Variants of an antibody Fv against a small CPxCG-related zinc finger protein

The starting design is an antibody Fv that sits across the strands and neighbouring loops of a small CPxCG-related zinc finger protein. All structures and binding changes described here are computed predictions, not observations.

Target sequence: MNDCDECRDIVQGQAGAQGHARLISLGDVRSLAVVKGRARQEAFVCSTCAAEWDYIHATRGERAGWFRQ

Starting design: VH: EVQLVQSGAEVKKPGASVKVSCKASGYTFTDRLMHWVRQAPGQGLEWIGGIQIDENFAFYRRKFQGRVTMTADTSTSTVYMELSSLRSEDTAVYYCAREFSVRSPFLYWGQGTLVTVSS VL: DVQVTQSPSSLSASVGDRVTITCRSSESVIGILGTNYLSWYLHKPGKAPQLLIYEASNRLSGVPDRFSGSGSGTDFTLTISSLQPEDFATYYCQQYLSFPYTFGQGTKVEIK

Computed backbone of the complex, before any changes:
């Protein structure tokens, strides 16, 4: 699986970093077994290359930003 | 209660297409992805793909890319899966299945639709 | 793609036996926030698959407590502590960390 140029340009692990227009949100990931309320995790898929991304909306000292699956 | 009701069994010849429907009820249709899974006789379960209904965006397992199309009709709360250029190895029971939340396994399944491909 | 492989492919057991089925993934199925995206299903002929366990170890409401899941990362186990007549079926593990979602090849549990 080869990421498109736009996906390869995503800055990972940086809060507030830009995604790109072809990322389709799948919605907020919920885990009933994990401590809720610490961070909001949103799943995406790229419509060009099918790359899967998570964006972590952290509010405190936690990992935040884009993460490639 | 969540229900997924699929169209009836189909018998097709090689080279034809089949379109299976899955009518959903008991939840807000656009809030969850719908997935399709099949099981060929004597084989395990195989994920085919899914559709994000709100964005009208479908994504497929690579081996089906180019032969499968998933669509949704929000006015009837129905998802369709069309598989073209049918071969005998496409004989299987086809299930629609709904995740219960984002990135979750499939809690809700349709009853299955047998598609038989024979000459 | 993440491949998942089950062992054994089949087994014969008697009512009351303890049954253990393993699932191994080719890559870790742990997500960025530590969740193991591994599930187990029960499947009987003529019926839709039935979800038993999600997130490796969480039993779905209504599933009997004789079913338990364990493991993390790449190695997972489904245990049935005392097999009942209704438990003779084929069991599948599934990874759902990333597309394509993939199932193990199945483990058929047959009456001895």
């Amino acid at each position: 699986m080869n990421d498109c140029d736009e996906c390869r340009d995503i800055v990972q692990g940086q809060a507030g970093a830009q995604g790109h227009a072809r990322l389709i949100s799948l919605g907020d990931v919920r885990s009933l077994a994990v401590v809720k309320g610490r961070a909001r995790q949103e799943a995406f898929v790229c419509s060009t290359c099918a790359a899967e991304w998570d964006y972590i909306h952290a509010t405190r000292g936690e990992r935040a930003g884009w993460f490639r699956q | 209660e969540v229900q997924l009701v699929q169209s009836g069994a189909e018998v097709k010849k090689p080279g034809a297409s089949v379109k299976v429907s899955c009518k959903a009820s008991g939840y807000t249709f656009t809030d969850r992805l719908m997935h399709w899974v099949r099981q060929a006789p004597g084989q395990g379960l195989e994920w085919i793909g899914g559709i994000q209904i709100d964005e009208n965006f479908a994504f497929y397992r690579r081996k089906f890319q180019g032969r499968v199309t998933m669509t949704a009709d929000t006015s009837t709360s129905t998802v369709y899966m069309e598989l073209s250029s049918l071969r005998s190895e496409d004989t299987a029971v086809y299930y629609c299945a709904r995740e219960f939340s984002v990135r979750s396994p499939f809690l809700y399944w349709g009853q299955g639709t047998l598609v038989t491909v024979s000459s | 793609d993440v491949q998942v492989t089950q062992s054994p492919s089949s087994l014969s057991a008697s009512v009351g036996d303890r049954v253990t089925i393993t699932c191994r993934s080719s890559e870790s199925v742990i997500g960025i926030l530590g969740t193991n995206y591994l599930s187990w299903y029960l499947h009987k002929p003529g019926k839709a698959p039935q979800l038993l366990i999600y997130e490796a170890s969480n039993r779905l409401s209504g599933v009997p407590d004789r079913f338990s899941g364990s493991g993390s990362g790449t190695d997972f186990t489904l245990t049935i502590s005392s097999l009942q007549p209704e438990d003779f079926a084929t069991y599948y593990c599934q990874q759902y960390l990333s597309f394509p979602y993939t199932f193990g090849q199945g483990t058929k549990v047959e009456i001895k």

Binder residues carry HC (heavy chain) or LC (light chain), and all others belong to the target. Numbering is sequential along each chain.

On the target's strands, HC L33 and HC Q52 rest against L26, HC E55 meets I24, and HC F57 covers I24, V45 and nearby S47. In the third heavy-chain binding loop (CDR-H3), HC V102 lies along L26 to V29, while HC R103 touches V29 and Q69 and forms a salt bridge with D54. LC I32 contacts I56, R63 and F67, LC L33 contacts Q41 and I56, LC E55 meets S31, and the backbone of LC F99 hydrogen-bonds to E52.

Under LC T35N + LC E55R, the interface is predicted to become far weaker. Both original residues lie by S31, LC T35 only marginally, and the variant has no reliable pose. Reversing the charge beside a loop that carries R30 may be unfavourable, but the edits are not separated. The start remains the working design.

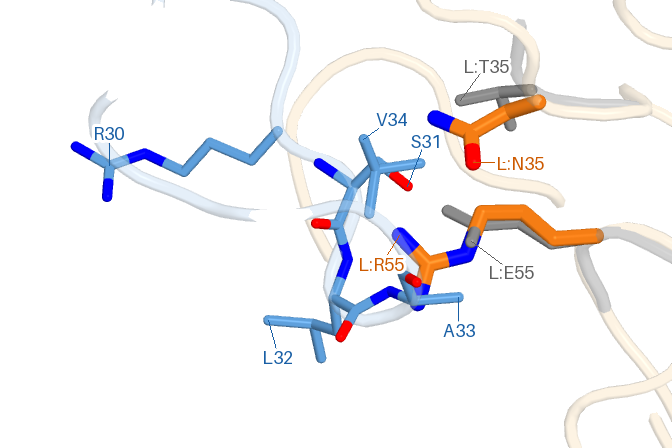
LC E55R + LC T35N overlaid on the earlier pose near R30 to V34, with old side chains gray, new ones orange and target residues blue. In every panel, a dashed line is a polar contact in that particular model; the text follows the consensus of the predictions, so the two can differ.

Edited by HC F57H + LC I32V, the binder is expected to bind far less strongly. No dependable pose emerges. Histidine is more polar than the ring that covered I24 and V45, and valine offers I56 and F67 less surface than isoleucine, so two hydrophobic patches may suffer together.

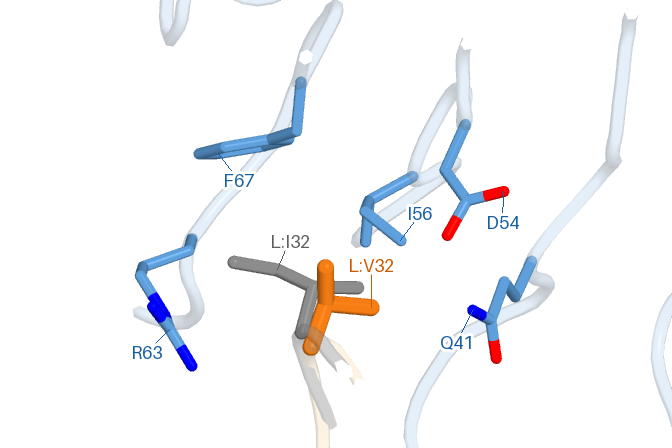
LC I32V overlaid on the earlier pose, near I56, R63 and F67.

On this prediction, HC R103N + LC I32Y would make binding far weaker. The variant cannot be placed with confidence. Neutral asparagine cannot replace the arginine's salt bridge to D54, and tyrosine may be too bulky for the site by I56 and F67.

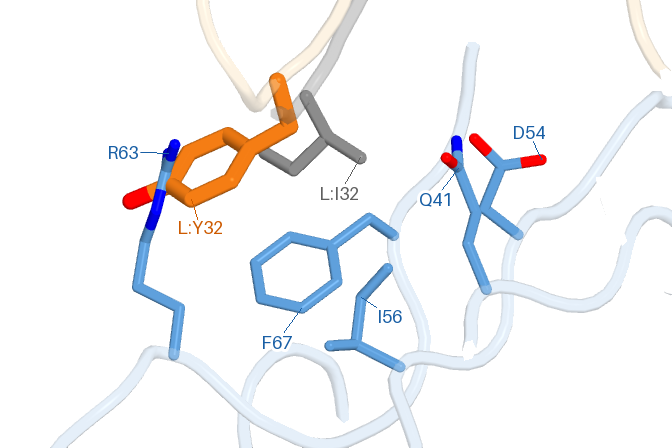
LC I32Y overlaid on the earlier pose, with D54, I56 and F67.

In simulations of the complex, the LC I32L + LC L97N variant binds far less favourably than the working design. LC I32 lay against I56, R63 and F67, whereas LC L97 only grazed E52 and Q69. With no reliable new pose, the contacts do not explain so large a loss.

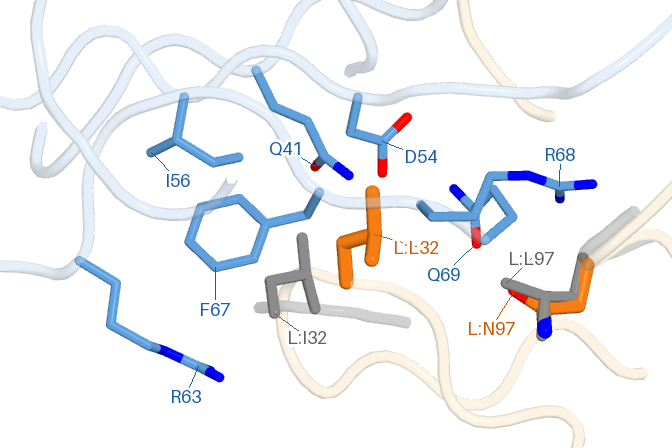
LC I32L + LC L97N overlaid on the earlier pose, near I56, F67 and Q69.

If the binder takes on HC V102K + LC I32L, its predicted engagement is enhanced. The lysine gives up valine's contacts with G27 to V29 but keeps L26, adds A43 and forms a salt bridge with E52. The leucine keeps I56 and F67 and exchanges R63 for D54. Elsewhere, HC F100 reaches R30 and target L32, HC S101 hydrogen-bonds to the D28 backbone, and LC E55 leaves S31. The charge pair and added CDR-H3 contacts plausibly help, and leucine is evidently tolerated in this combination. Both edits enter the working design.

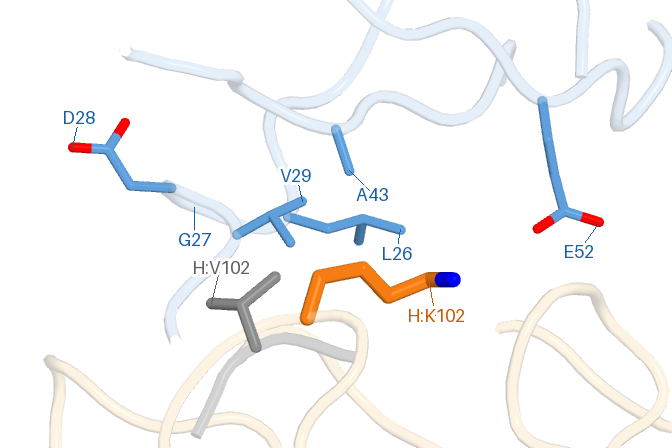
HC V102K with L26, V29, A43 and E52.

Under LC L32I + LC Y37R, the modelled interface becomes far weaker. The restored isoleucine holds I56 and F67 but loses D54. The arginine skims V29, as the tyrosine did, and also R30, where like charges may repel. CDR-H3 is disturbed too: the E52 salt bridge passes from HC K102 to HC R103, HC F100 leaves R30, and HC P105 leaves target L32. Neither edit is kept.

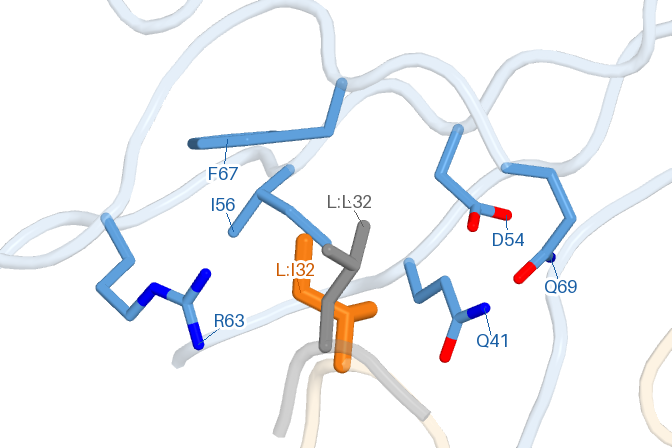
LC L32I with D54, I56 and F67.

Edited by HC E99S + HC S104T, the binder is expected to bind more strongly. HC position 99 has no steady target contact before or after. HC S104 only brushed R30, while threonine, with its extra methyl group, rests against target L32. HC K102 gains a hydrogen bond to Q69, LC E55 regains S31 and LC L33 shifts from Q41 to R40, although HC F100 loses its contacts. The threonine's nonpolar contact may contribute, as may an indirect effect on loop shape. Both edits are carried forward.

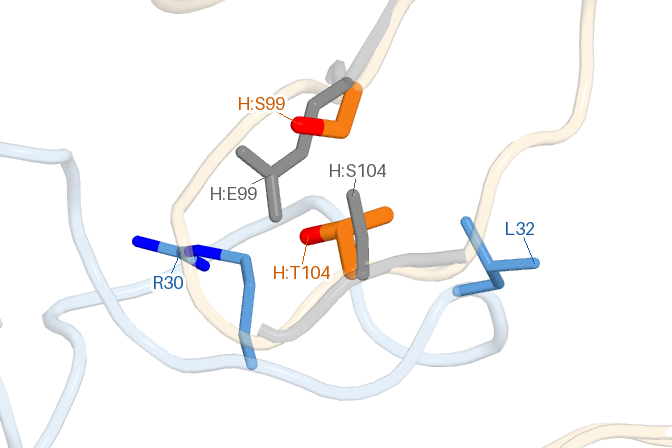
HC S104T + HC E99S with target R30 and L32.

On this prediction, HC F100E + HC K102P would make binding stronger. Neither residue at HC position 100 holds the target steadily. Proline gives up the lysine's E52 salt bridge and its hydrogen bonds to Q69 and the L26 backbone, but fits along L26 to V29 and against A43. HC S101 trades G27 for R30, hydrogen-bonding to its backbone, and LC L33 regains Q41, while HC Q52 loses I24 and S25. A close-fitting, more rigid loop may outweigh the lost polar bonds. The pair joins the working design.

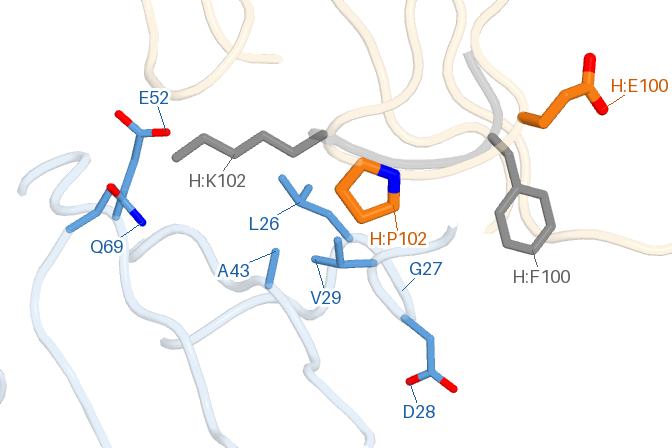
HC K102P + HC F100E with L26 to V29, A43 and E52.

In simulations, the HC R103F + LC Y54S variant binds far less favourably than the working design. It has no trustworthy pose. Phenylalanine cannot pair with the charge of D54, and serine is probably too short to replace the framework tyrosine, which lay against target L32 and A33 and hydrogen-bonded to the A33 backbone. Either loss could be responsible.

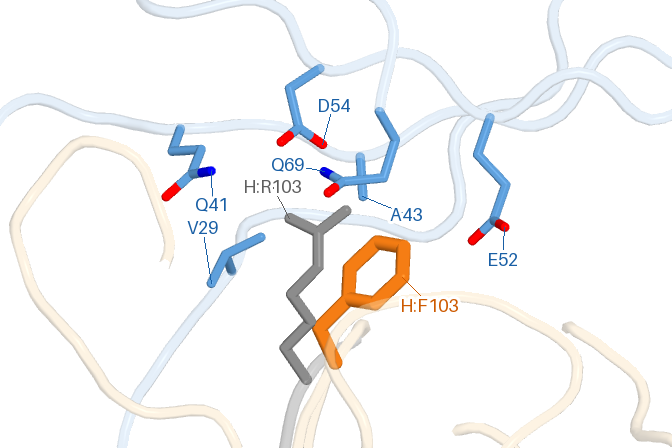
HC R103F overlaid on the earlier pose, near V29, E52 and D54.

If the binder takes on HC F57E + LC L33I, its engagement is predicted to be impaired. Glutamate keeps I24 but loses V45 and S47, and isoleucine keeps R38 but loses Q41. HC E55 also leaves I24 and LC L32 leaves I56, though HC F59 gains L26. A charged side chain probably suits the hydrophobic I24 and V45 surface poorly.

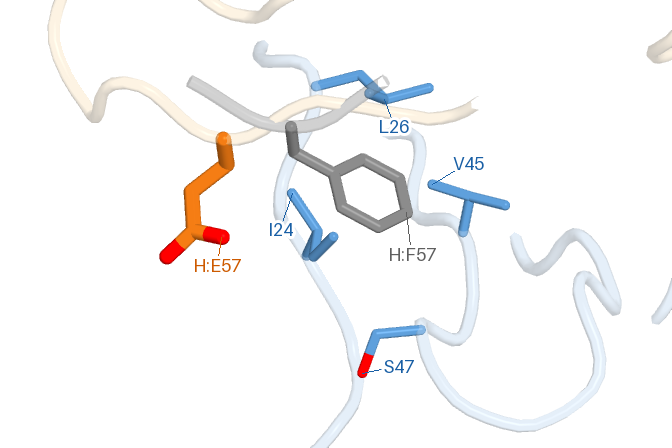
HC F57E with I24, L26, V45 and S47.

Under HC L33F + HC P102S, the computed interface becomes weaker. Phenylalanine contacts L26 as leucine did, but serine only grazes the surface that proline covered. HC F57 also loses S47, and LC F99 loses V45. The missing proline contacts are the more visible explanation, although the larger ring at HC position 33 could also displace its neighbours.

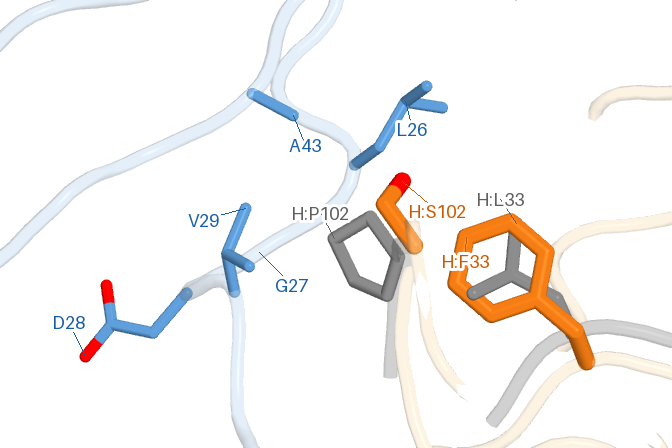
HC P102S + HC L33F with L26 to V29 and A43.

Edited by HC E55V + LC L60Y, the binder is expected to bind about as strongly as before. Valine loosens the contact with I24, tyrosine turns a marginal contact with target L32 into a firm one, and HC F59 gains L26. These changes may cancel or may each matter little. The working design is unchanged.

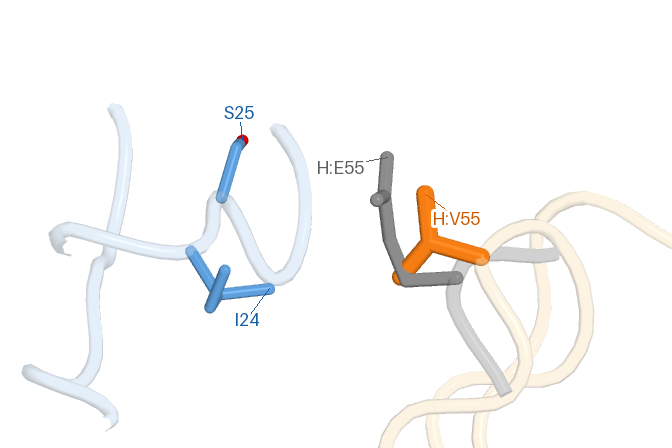
HC E55V with I24 and S25.

On this prediction, HC F57W + LC F99R would make binding weaker. Tryptophan retains I24 and V45 but not S47. Arginine forms a salt bridge with E52 and a hydrogen bond to the A50 backbone, but gives up L26, V45 and the backbone hydrogen bond to E52. HC P102 also loses V29. The new polar bonds apparently do not make up for the altered fit.

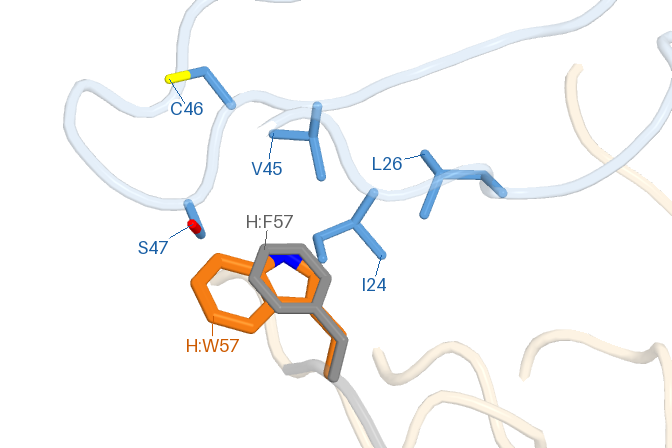
HC F57W with I24, V45 and S47.

In simulations, the HC D31Q + LC L33I variant binds about as favourably as the working design. Glutamine drops the aspartate's faint contacts with G27 and D28, and isoleucine again keeps R38 without Q41. That contact seems dispensable, which points to HC F57E as the likelier cause of the loss when it accompanied LC L33I. Neither edit is retained.

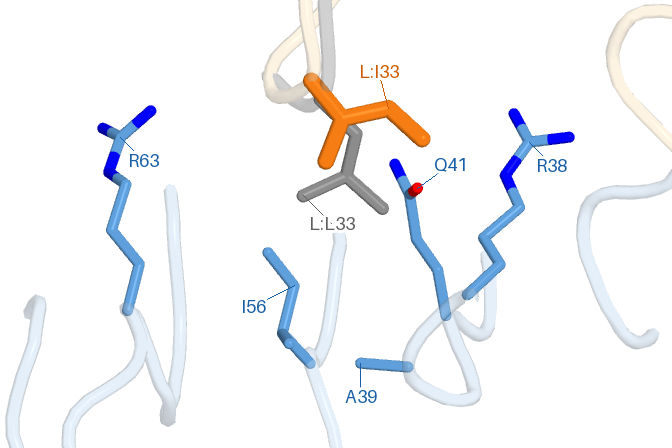
LC L33I with R38, Q41 and I56.

If the binder takes on HC P102V + LC F99Y, its modelled engagement is impaired. Valine holds L26, V29 and A43 but not G27 or D28, whereas tyrosine reproduces the phenylalanine's contacts. This suggests that proline's fit matters, though a cost from the added hydroxyl cannot be excluded.

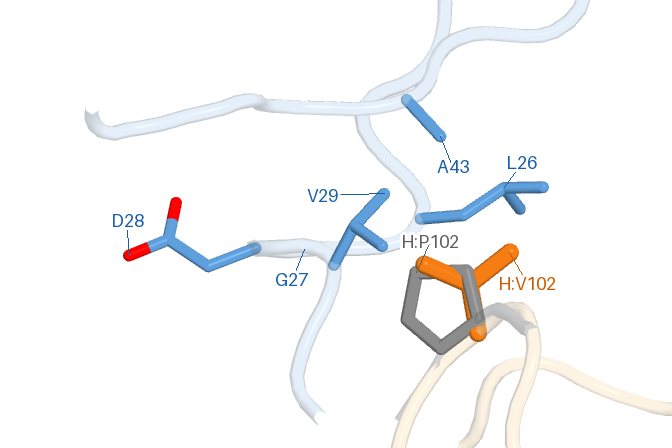
HC P102V with L26 to V29 and A43.

Under LC L60Y + LC F99A, the predicted interface becomes neither appreciably stronger nor weaker. Tyrosine again settles against target L32. Alanine loses the ring's contacts with L26, V45 and E52 but keeps the hydrogen bond to E52, which needs only the backbone. Either the ring contributes little or the tyrosine compensates. The edits are not carried forward.

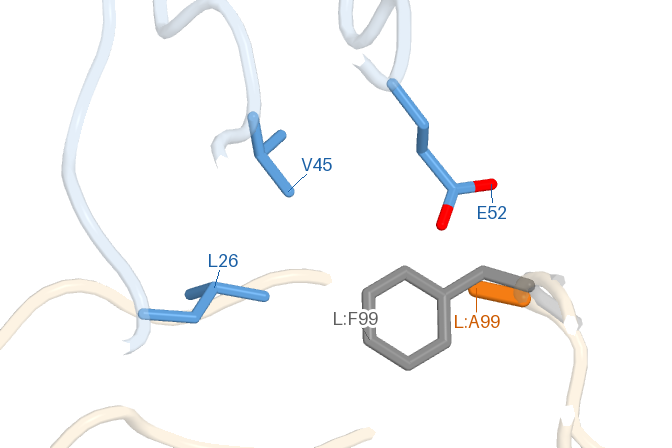
LC F99A with L26, V45 and E52.

The best design of the series differs from the start by HC E99S + HC F100E + HC V102P + HC S104T + LC I32L. It is predicted to bind far better than the start, with a confidently modelled interface.

Final design: VH: EVQLVQSGAEVKKPGASVKVSCKASGYTFTDRLMHWVRQAPGQGLEWIGGIQIDENFAFYRRKFQGRVTMTADTSTSTVYMELSSLRSEDTAVYYCARSESPRTPFLYWGQGTLVTVSS VL: DVQVTQSPSSLSASVGDRVTITCRSSESVIGLLGTNYLSWYLHKPGKAPQLLIYEASNRLSGVPDRFSGSGSGTDFTLTISSLQPEDFATYYCQQYLSFPYTFGQGTKVEIK

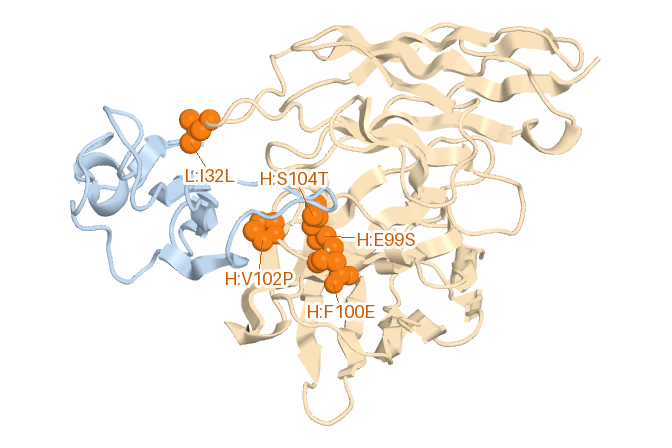
The whole final complex, with the target pale blue, the binder pale orange and side chains that differ from the start as orange spheres.

The predictions favour an interface centred on CDR-H3, although edits always come in pairs, so each preference is an inference. Proline suits HC position 102, against L26 to V29 and A43, and arginine suits HC position 103, opposite D54. HC S101 holds the R30 backbone, while HC T104, HC P105 and LC Y54 gather around target L32. On the flanks, the favoured side chains are hydrophobic: phenylalanine at HC position 57 over I24 and V45, and leucine at LC position 32 against I56 and F67.

HC positions 31 and 55 and LC positions 33 and 60 appear more permissive, and LC position 99 accepts alanine, at least alongside LC L60Y. The predictions disfavour variants that remove HC R103 or LC Y54, replace HC P102 with serine or valine, put a polar, charged or larger residue in place of HC F57, or bring light-chain arginines beside the target's R30 loop.